# Side-chain replacements in a nanobody against a Phycisphaerae lipoprotein

The target was a lipoprotein from Phycisphaerae: MNRIALFVLLLFVAGCSTPQHSWPGNSRDTVWSAMVAAANTPDYDSNDPRKRWILVENVVDANATISQIIINRKLRRSLKLPLQNEQKDTRDWFFKIQLLPNNPPTATFDTVYKTLVPSRTIDEAERYFHLVDLLLEKPTN

The starting nanobody, numbered sequentially, was: QVQLQESGGGLVQAGGSLRLSCAASGSVPSFLYMGWYRQAPGKQREFVAISGQRSTYDAGSVKGRFTISRDNAKNTVYLQMNSLEPEDTAVYYCNVVVLDIQYWGQGTQVTVSA

A model of the two together, with the target as the first chain:
Amino acid sequence: MNRIALFVLLLFVAGCSTPQHSWPGNSRDTVWSAMVAAANTPDYDSNDPRKRWILVENVVDANATISQIIINRKLRRSLKLPLQNEQKDTRDWFFKIQLLPNNPPTATFDTVYKTLVPSRTIDEAERYFHLVDLLLEKPTN
Amino acid sequence: QVQLQESGGGLVQAGGSLRLSCAASGSVPSFLYMGWYRQAPGKQREFVAISGQRSTYDAGSVKGRFTISRDNAKNTVYLQMNSLEPEDTAVYYCNVVVLDIQYWGQGTQVTVSA
Repeated sequence: MNRIALFVLLLFVAGCSTPQHSWPGNSRDTVWSAMVAAANTPDYDSNDPRKRWILVENVVDANATISQIIINRKLRRSLKLPLQNEQKDTRDWFFKIQLLPNNPPTATFDTVYKTLVPSRTIDEAERYFHLVDLLLEKPTN
Repeated sequence: QVQLQESGGGLVQAGGSLRLSCAASGSVPSFLYMGWYRQAPGKQREFVAISGQRSTYDAGSVKGRFTISRDNAKNTVYLQMNSLEPEDTAVYYCNVVVLDIQYWGQGTQVTVSA
């Protein structure tokens, strides 16, 4: 990633906006509560072993004063590739979720330390925002 | 400001059923989320199910066997556990989220014998 940084950091940054999502028709307090609930509700069950993680730790720091949630998430999986021994894979992921001052309520999803590849950040943002949607029962609340 | 009272745990044979209850009292705003988590010996706490006012979401690991439901008039959440397996043995915790504050119940033991 850093090897493409200077000219492609602008392209990388310009080609990748921070994932965000809006919830028209919902109050800010309702969205915030759903966001905190979703942060505490990781579910990595999957029939695809590359997507099936065991949750080792999920620490949620929700700060309503600045409308920010920090998630420290530790995950583990055992991945067996063809013609290889089983590999144990452990990841520490840090997410920052910000509820913007906008109307309608709008949140961004990003990483704290940029330790994830961009596609994983997008995948995690989609998982998170989808769960928030489910908890809000659109367009009600 | 939210107080939780859990009940319904116990010992059951594999294939059996149990129903857990968790009643929330105090100042309970309309955006209250109530859920169930479980922790088996030597494992980390695992999400089981969550309910809003009219919405629910169940973890994939218990989908089709466990059902969360909610009585909004009593601010009580239930977890109906069917087709129990020994792997479901854990302490089950009620969780309530109000804004940025989480409340946890004391936990109730569920033990499923083979």

Every structure and change in binding came from computation, not experiment.

## Trial 1: p.Tyr57Phe + p.Leu99Val

We began with the starting nanobody as the template, our best design so far. Its Tyr57, in CDR2, lay against target Thr41, Leu131 and Leu134 and hydrogen-bonded to Asp43. Its Leu99, in CDR3, touched target Asp29 and Trp32.

Our model estimated that these replacements diminished binding. No reliable complex emerged, but phenylalanine lacks tyrosine's hydroxyl, so losing the Asp43 bond was one possible cause.

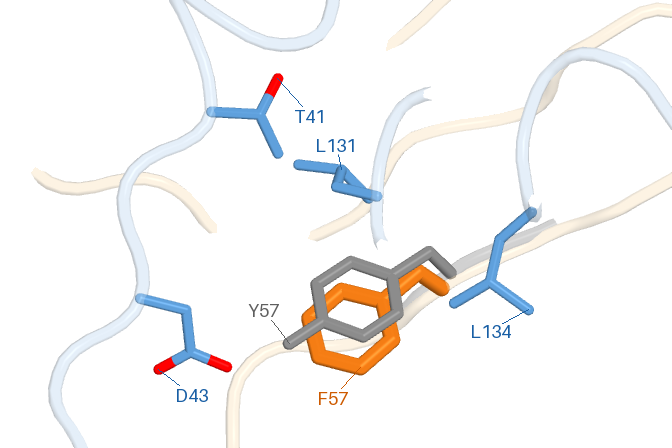
Here p.Tyr57Phe is overlaid on the template's pose near target Thr41, Asp43, Leu131 and Leu134, with the old side chain gray, the new orange and the target blue. Each close-up shows one of several predicted models, with close polar atoms joined by dashes; only those that persist from model to model count as bonds in the text.

## Trial 2: p.Ala59Glu + p.Leu99Arg + p.Asp100Leu

Binder Ala59 grazed target Asp43, and binder Leu99 touched Asp29 and Trp32. Binder Asp100 met target Trp32, Ala62 and Ala64, hydrogen-bonding to the Ala64 backbone.

The variant's predicted grip loosened sharply, and its position was uncertain. The new glutamate may have repelled target Asp43.

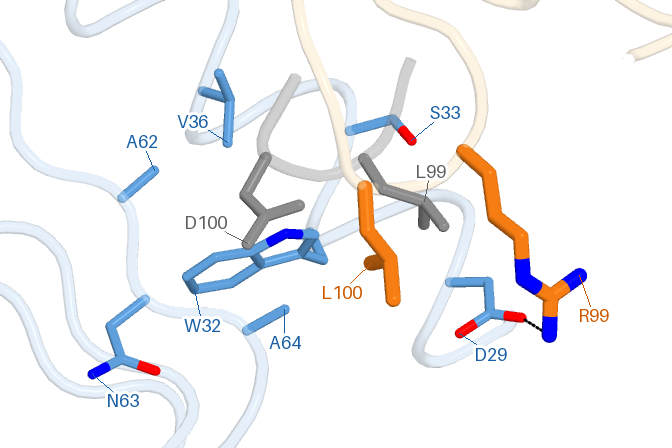
Replacements p.Asp100Leu + p.Leu99Arg appear near target Asp29, Trp32 and Ala64.

## Trial 3: p.Tyr33Phe + p.Asp100Tyr

Binder Tyr33, in CDR1, rested on target Ser33, Ala34, Ala37 and Leu135, hydrogen-bonding to the Leu135 backbone. Binder Asp100 bonded to the target's Ala64 backbone.

According to the structural model, binding was essentially unaffected, and the template stayed. Both bonds disappeared, but binder Phe33 kept all four neighbors, while binder Tyr100 touched Trp32 and Ala64 and hydrogen-bonded to Asp29. The ring at 33 seemed to matter more than its hydroxyl.

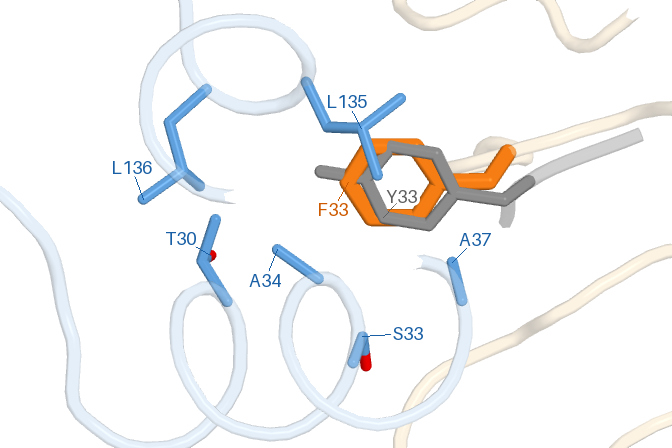
Replacement p.Tyr33Phe appears beside target Ser33, Ala34, Ala37 and Leu135.

## Trial 4: p.Phe31His + p.Ser55Asn + p.Ala59Ser

Binder Phe31 touched target Ser33, and binder Ala59 skirted Asp43. Binder Ser55 sat against target Leu135 and Glu137, hydrogen-bonding to the Leu135 backbone.

With these replacements, predicted affinity fell steeply. No dependable structure resulted, though asparagine may have been too large for serine's place.

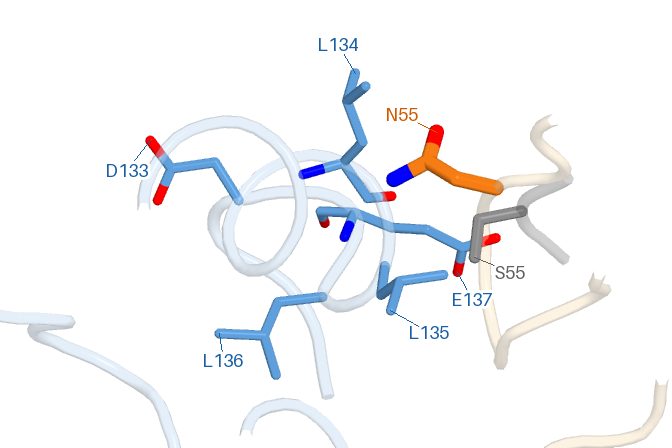
Replacement p.Ser55Asn is overlaid on the template's pose near target Leu135 and Glu137.

## Trial 5: p.Leu99Asn + p.Gln102His

Both replacements fell in CDR3, where Leu99 met target Asp29 and Trp32, and Gln102 hydrogen-bonded to target Asn40.

Our model estimated that the pair greatly diminished binding. Without a trustworthy complex, we could not tell which contact mattered.

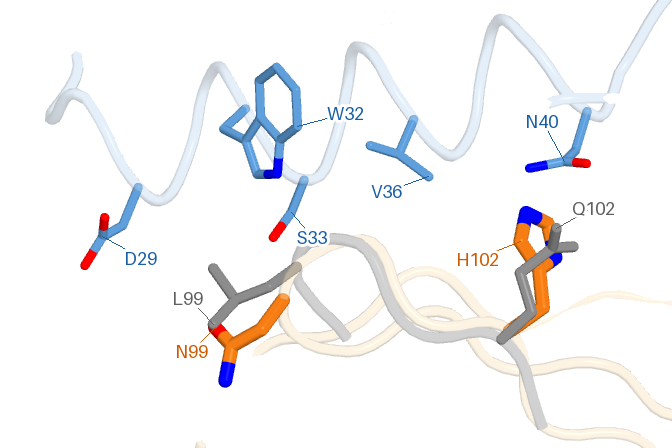
Replacements p.Leu99Asn + p.Gln102His are overlaid on the template's pose near target Trp32 and Asn40.

## Trial 6: p.Phe31Tyr + p.Ser55Ala

Binder Phe31 leaned on target Ser33, while binder Ser55 bonded to the target's Leu135 backbone.

The computed grip loosened, leaving the placement doubtful. Alanine has no hydroxyl, so a missing hydrogen bond may have contributed.

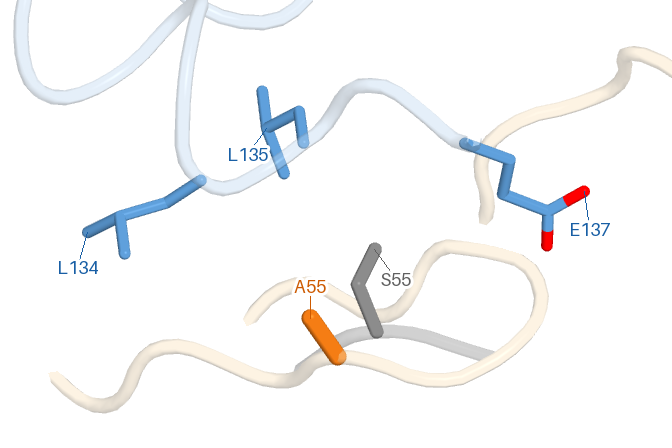
Replacement p.Ser55Ala appears beside target Leu134, Leu135 and Glu137.

## Trial 7: p.Phe31Asn + p.Tyr33Leu + p.Asp100Ser

Binder Phe31 and Tyr33 shared the target helix around Ser33, and binder Asp100 reached Trp32 and Ala64.

According to the structural model, these replacements decreased binding. The arrangement was unresolved, but leucine may have covered the helix less well than a flat ring.

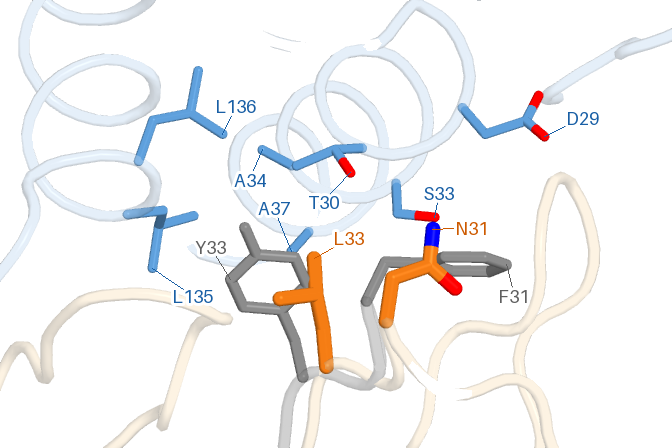
Replacements p.Tyr33Leu + p.Phe31Asn appear near target Thr30, Ser33 and Ala37.

## Trial 8: p.Ile50Met + p.Tyr57Arg

In CDR2, Ile50 rested on target Ala37, and Tyr57 spanned target Thr41, Asp43, Leu131 and Leu134.

Once both were replaced, predicted affinity dropped heavily, with no convincing complex. Arginine could in principle pair with Asp43, but its charge probably suited the two leucines poorly.

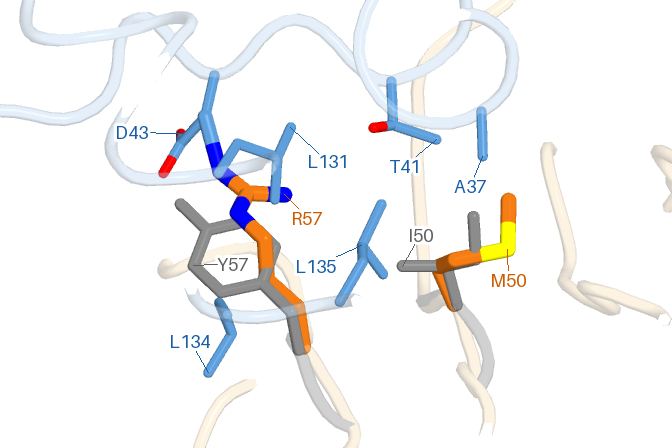
Replacements p.Tyr57Arg + p.Ile50Met appear near target Ala37, Asp43 and Leu131.

## Trial 9: p.Phe31Val + p.Tyr33Leu

Binder Phe31 touched target Ser33, and binder Tyr33 covered target Ser33, Ala34, Ala37 and Leu135.

Our model estimated that binding diminished severely, and it could not place the nanobody reliably. As in trial 7, losing the ring at 33 was a suspect.

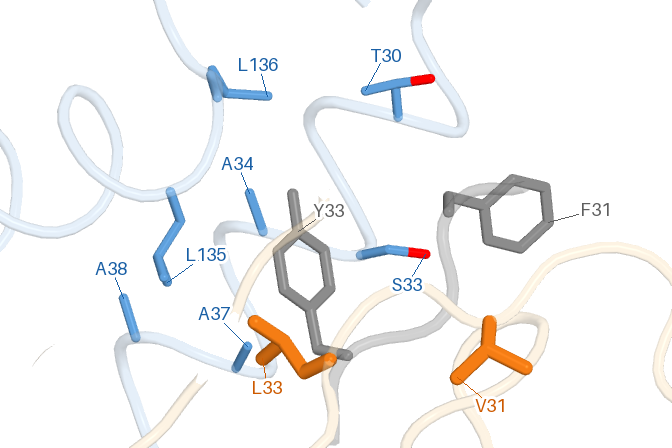
Replacements p.Tyr33Leu + p.Phe31Val are overlaid on the template's pose near target Ser33, Ala37 and Leu135.

## Trial 10: p.Ile50Val + p.Arg54Leu

Binder Ile50 contacted target Ala37, while binder Arg54 only brushed Glu137.

The predicted grip loosened dramatically. No firm structure explained why, although the shorter valine may have left a gap over the helix.

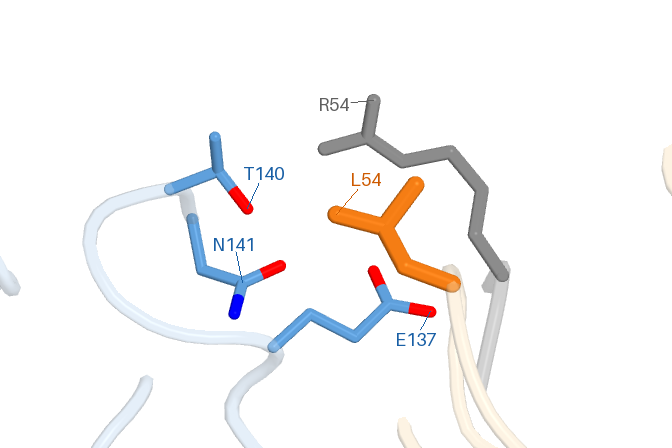
Replacement p.Arg54Leu is overlaid on the template's pose near target Glu137, Thr140 and Asn141.

## Trial 11: p.Ser55Asn + p.Asp100Ser

Binder Ser55 and Asp100 each hydrogen-bonded to the target backbone, at Leu135 and Ala64 respectively.

According to the structural model, the pair decreased binding, and the geometry was uncertain. Echoing trials 4 and 6, this suggested that position 55 needed a small hydroxyl-bearing side chain.

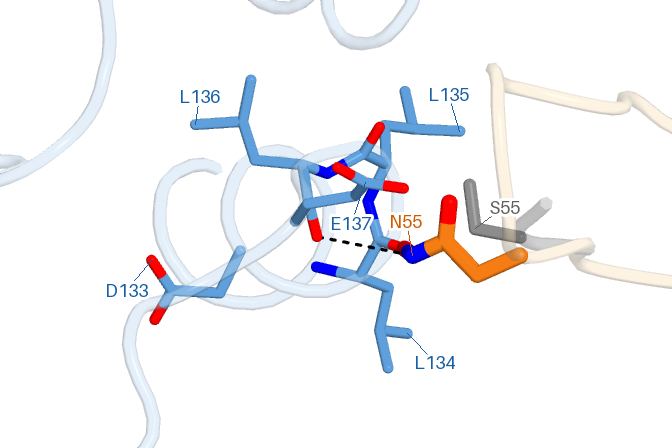
Replacement p.Ser55Asn appears beside target Leu134, Leu135 and Glu137.

## Trial 12: p.Tyr57Ser + p.Val97Thr + p.Asp100Trp

Binder Tyr57 bridged target Asp43 and two leucines, binder Val97 touched Val36, and binder Asp100 met Trp32 and Ala64.

With these replacements, computed affinity fell sharply and no credible complex remained. Serine at 57 kept a hydroxyl but probably lacked tyrosine's reach and packing surface.

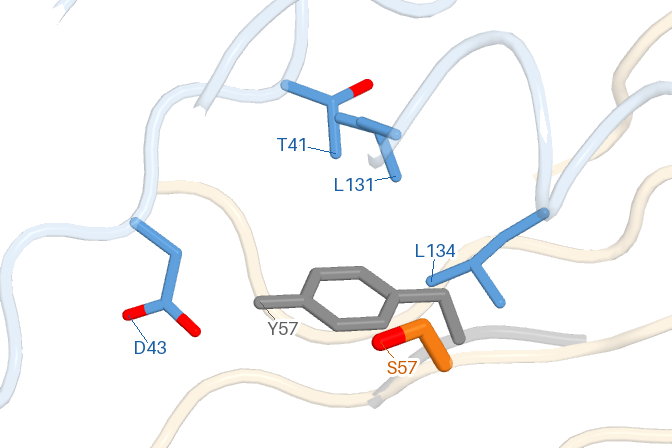
Replacement p.Tyr57Ser is overlaid on the template's pose near target Asp43, Leu131 and Leu134.

## Trial 13: p.Ile50Val + p.Val97Phe

Binder Ile50 and Val97 rested on adjacent helix residues, target Ala37 and Val36 respectively.

Our model estimated that binding diminished greatly. The structure was unreliable, but phenylalanine may have crowded the helix, and the valine at 50 was again suspect.

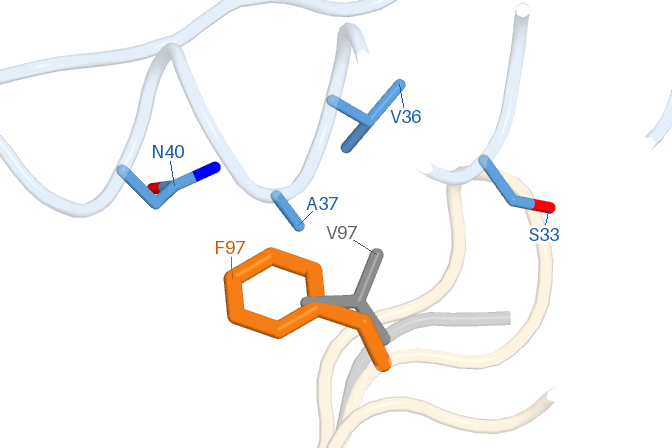
Replacement p.Val97Phe appears beside target Val36, Ala37 and Asn40.

## Trial 14: p.Tyr33Asp + p.Ser55Ala

Binder Tyr33 and Ser55 both touched target Leu135 and hydrogen-bonded to its backbone.

The modelled grip loosened drastically, with no settled binding position. Burying aspartate's charge against target alanines and a leucine was probably costly.

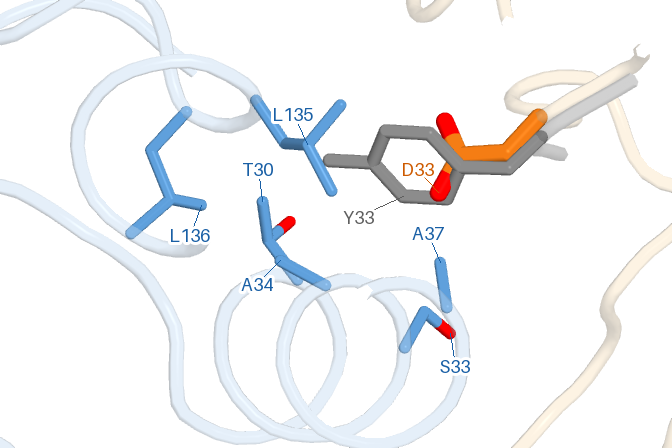
Replacement p.Tyr33Asp is overlaid on the template's pose near target Ala34, Ala37 and Leu135.

## Trial 15: p.Val97Thr + p.Ile101Asn

In CDR3, Val97 touched target Val36, while Ile101 had no lasting target contact.

According to the structural model, the pair increased binding, and this variant became the template. Binder Thr97, shaped much like valine, still met Val36, and binder Asn101 made no consistent contact. The framework's Tyr37 lost its hydrogen bond to target Thr41. These contacts did not explain the gain.

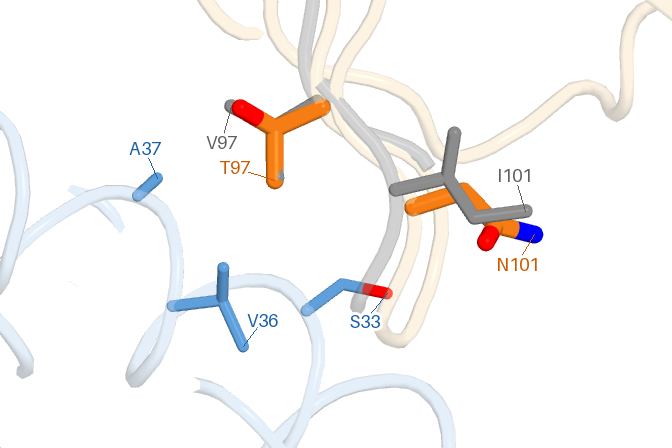
Replacements p.Val97Thr + p.Ile101Asn appear near target Ser33, Val36 and Ala37.

## Trial 16: p.Tyr33Phe + p.Arg54Ala

In the new template, Tyr33 bonded to the target's Leu135 backbone. Binder Arg54 bonded to the target's Lys138 backbone and, through its own backbone, to Glu137.

With this pair, predicted affinity rose greatly, and both replacements entered the template. Binder Phe33 lost its bond but kept its packing. Binder Ala54 nestled against target Lys138 and Pro139 and shared a backbone hydrogen bond with Glu137.

Binder Gln53 formed a similar bond with target Leu135, binder Ile50 reached Leu135, and binder Ser55 reached Leu134, although binder Tyr57 left Thr41. The small alanine may have let CDR2 settle closer, but neither replacement was tested alone.

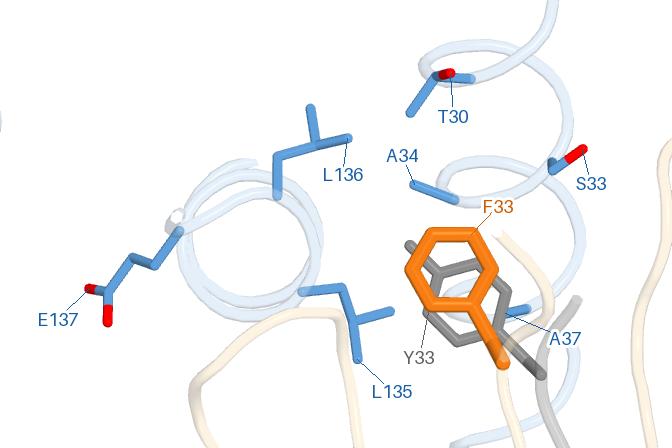
Replacement p.Tyr33Phe appears beside target Ser33, Ala34, Ala37 and Leu135.

## Trial 17: p.Phe31Asn + p.Leu99Gly + p.Asp100Ser

Binder Phe31 touched target Ser33. Binder Leu99 touched Asp29 and Trp32, its backbone bonding to Ser33, while binder Asp100 bonded to Trp32 and the Ala64 backbone.

Our model estimated that these replacements boosted binding, and the template took all three. Binder Asn31 hydrogen-bonded to target Thr30, while binder Gly99 and Ser100 kept only the bonds to Ser33 and Trp32, respectively. Binder Gln53 gained contact with Pro139, though it and Ala54 lost their backbone bonds.

Glycine may have let CDR3 relax in a way that valine, arginine and asparagine could not. Asn31 and Ser100 had both appeared in weaker designs, so their predicted value apparently depended on context.

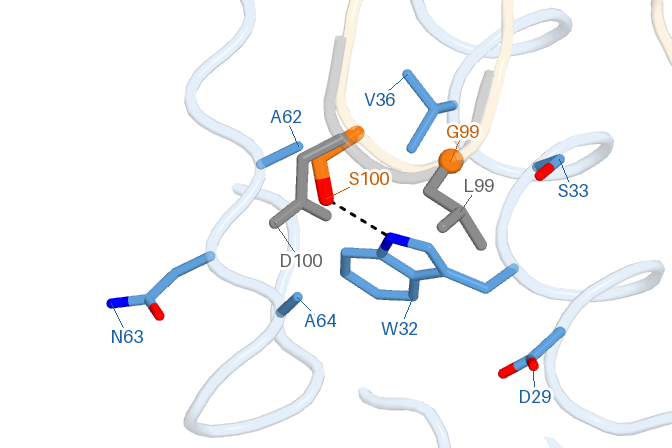
Replacements p.Asp100Ser + p.Leu99Gly appear near target Trp32, Ser33 and Ala64.

## Trial 18: p.Gln53Leu + p.Gln102Ile

Binder Gln53 now rested on target Pro139, and binder Gln102 on Asn40.

The predicted grip neither tightened nor loosened appreciably, so the template stayed. Binder Leu53 touched target Leu136, binder Ile102 met Val36 and Asn40, and the backbone bonds at binder positions 53 and 54 returned. Binder Ser55 lost a hydrogen bond to target Glu137, perhaps offsetting those gains.

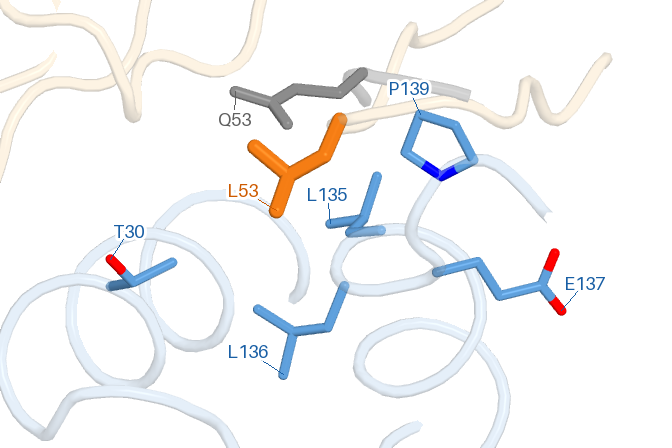
Replacement p.Gln53Leu appears near target Leu135, Leu136 and Pro139.

## What the predictions favored

The best design came from trial 17 and carried p.Phe31Asn + p.Tyr33Phe + p.Arg54Ala + p.Val97Thr + p.Leu99Gly + p.Asp100Ser + p.Ile101Asn. It had a confidently modelled interface and far better predicted binding than the start.

Its sequence was: QVQLQESGGGLVQAGGSLRLSCAASGSVPSNLFMGWYRQAPGKQREFVAISGQASTYDAGSVKGRFTISRDNAKNTVYLQMNSLEPEDTAVYYCNVTVGSNQYWGQGTQVTVSA

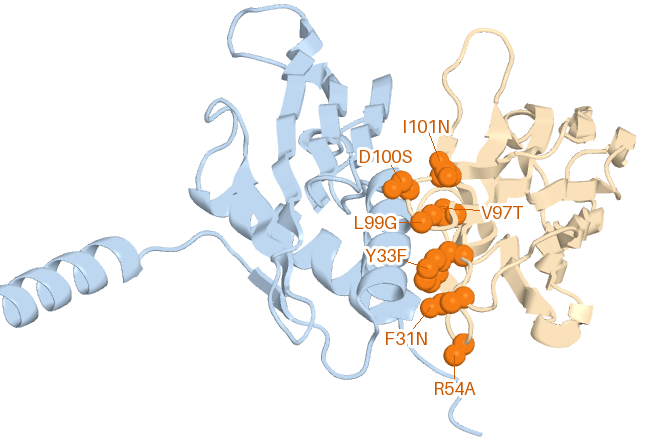
The final complex shows the target in pale blue, the binder in pale orange and the replaced side chains as orange spheres.

On the target's two helices, the predictions favored an aromatic ring at binder position 33, over Ala34, Ala37 and Leu135, and isoleucine at 50. They favored tyrosine at binder position 57, joining Asp43 to Leu131, and serine at 55 beside Glu137. The binder's framework residues Tyr37, Phe47 and Gly60, never varied, met target Asn40, Thr41 and Asp43.

Elsewhere on the binder, they favored small or polar residues: alanine at 54 against target Pro139, threonine at 97 against Val36, and Asn31, Gly99 and Ser100 hydrogen-bonding to target Thr30, Ser33 and Trp32.

They argued against losing the ring at binder position 33, replacing 50, 55 or 57, and adding bulk at 97. Because replacements always came in groups, these preferences remained inferences.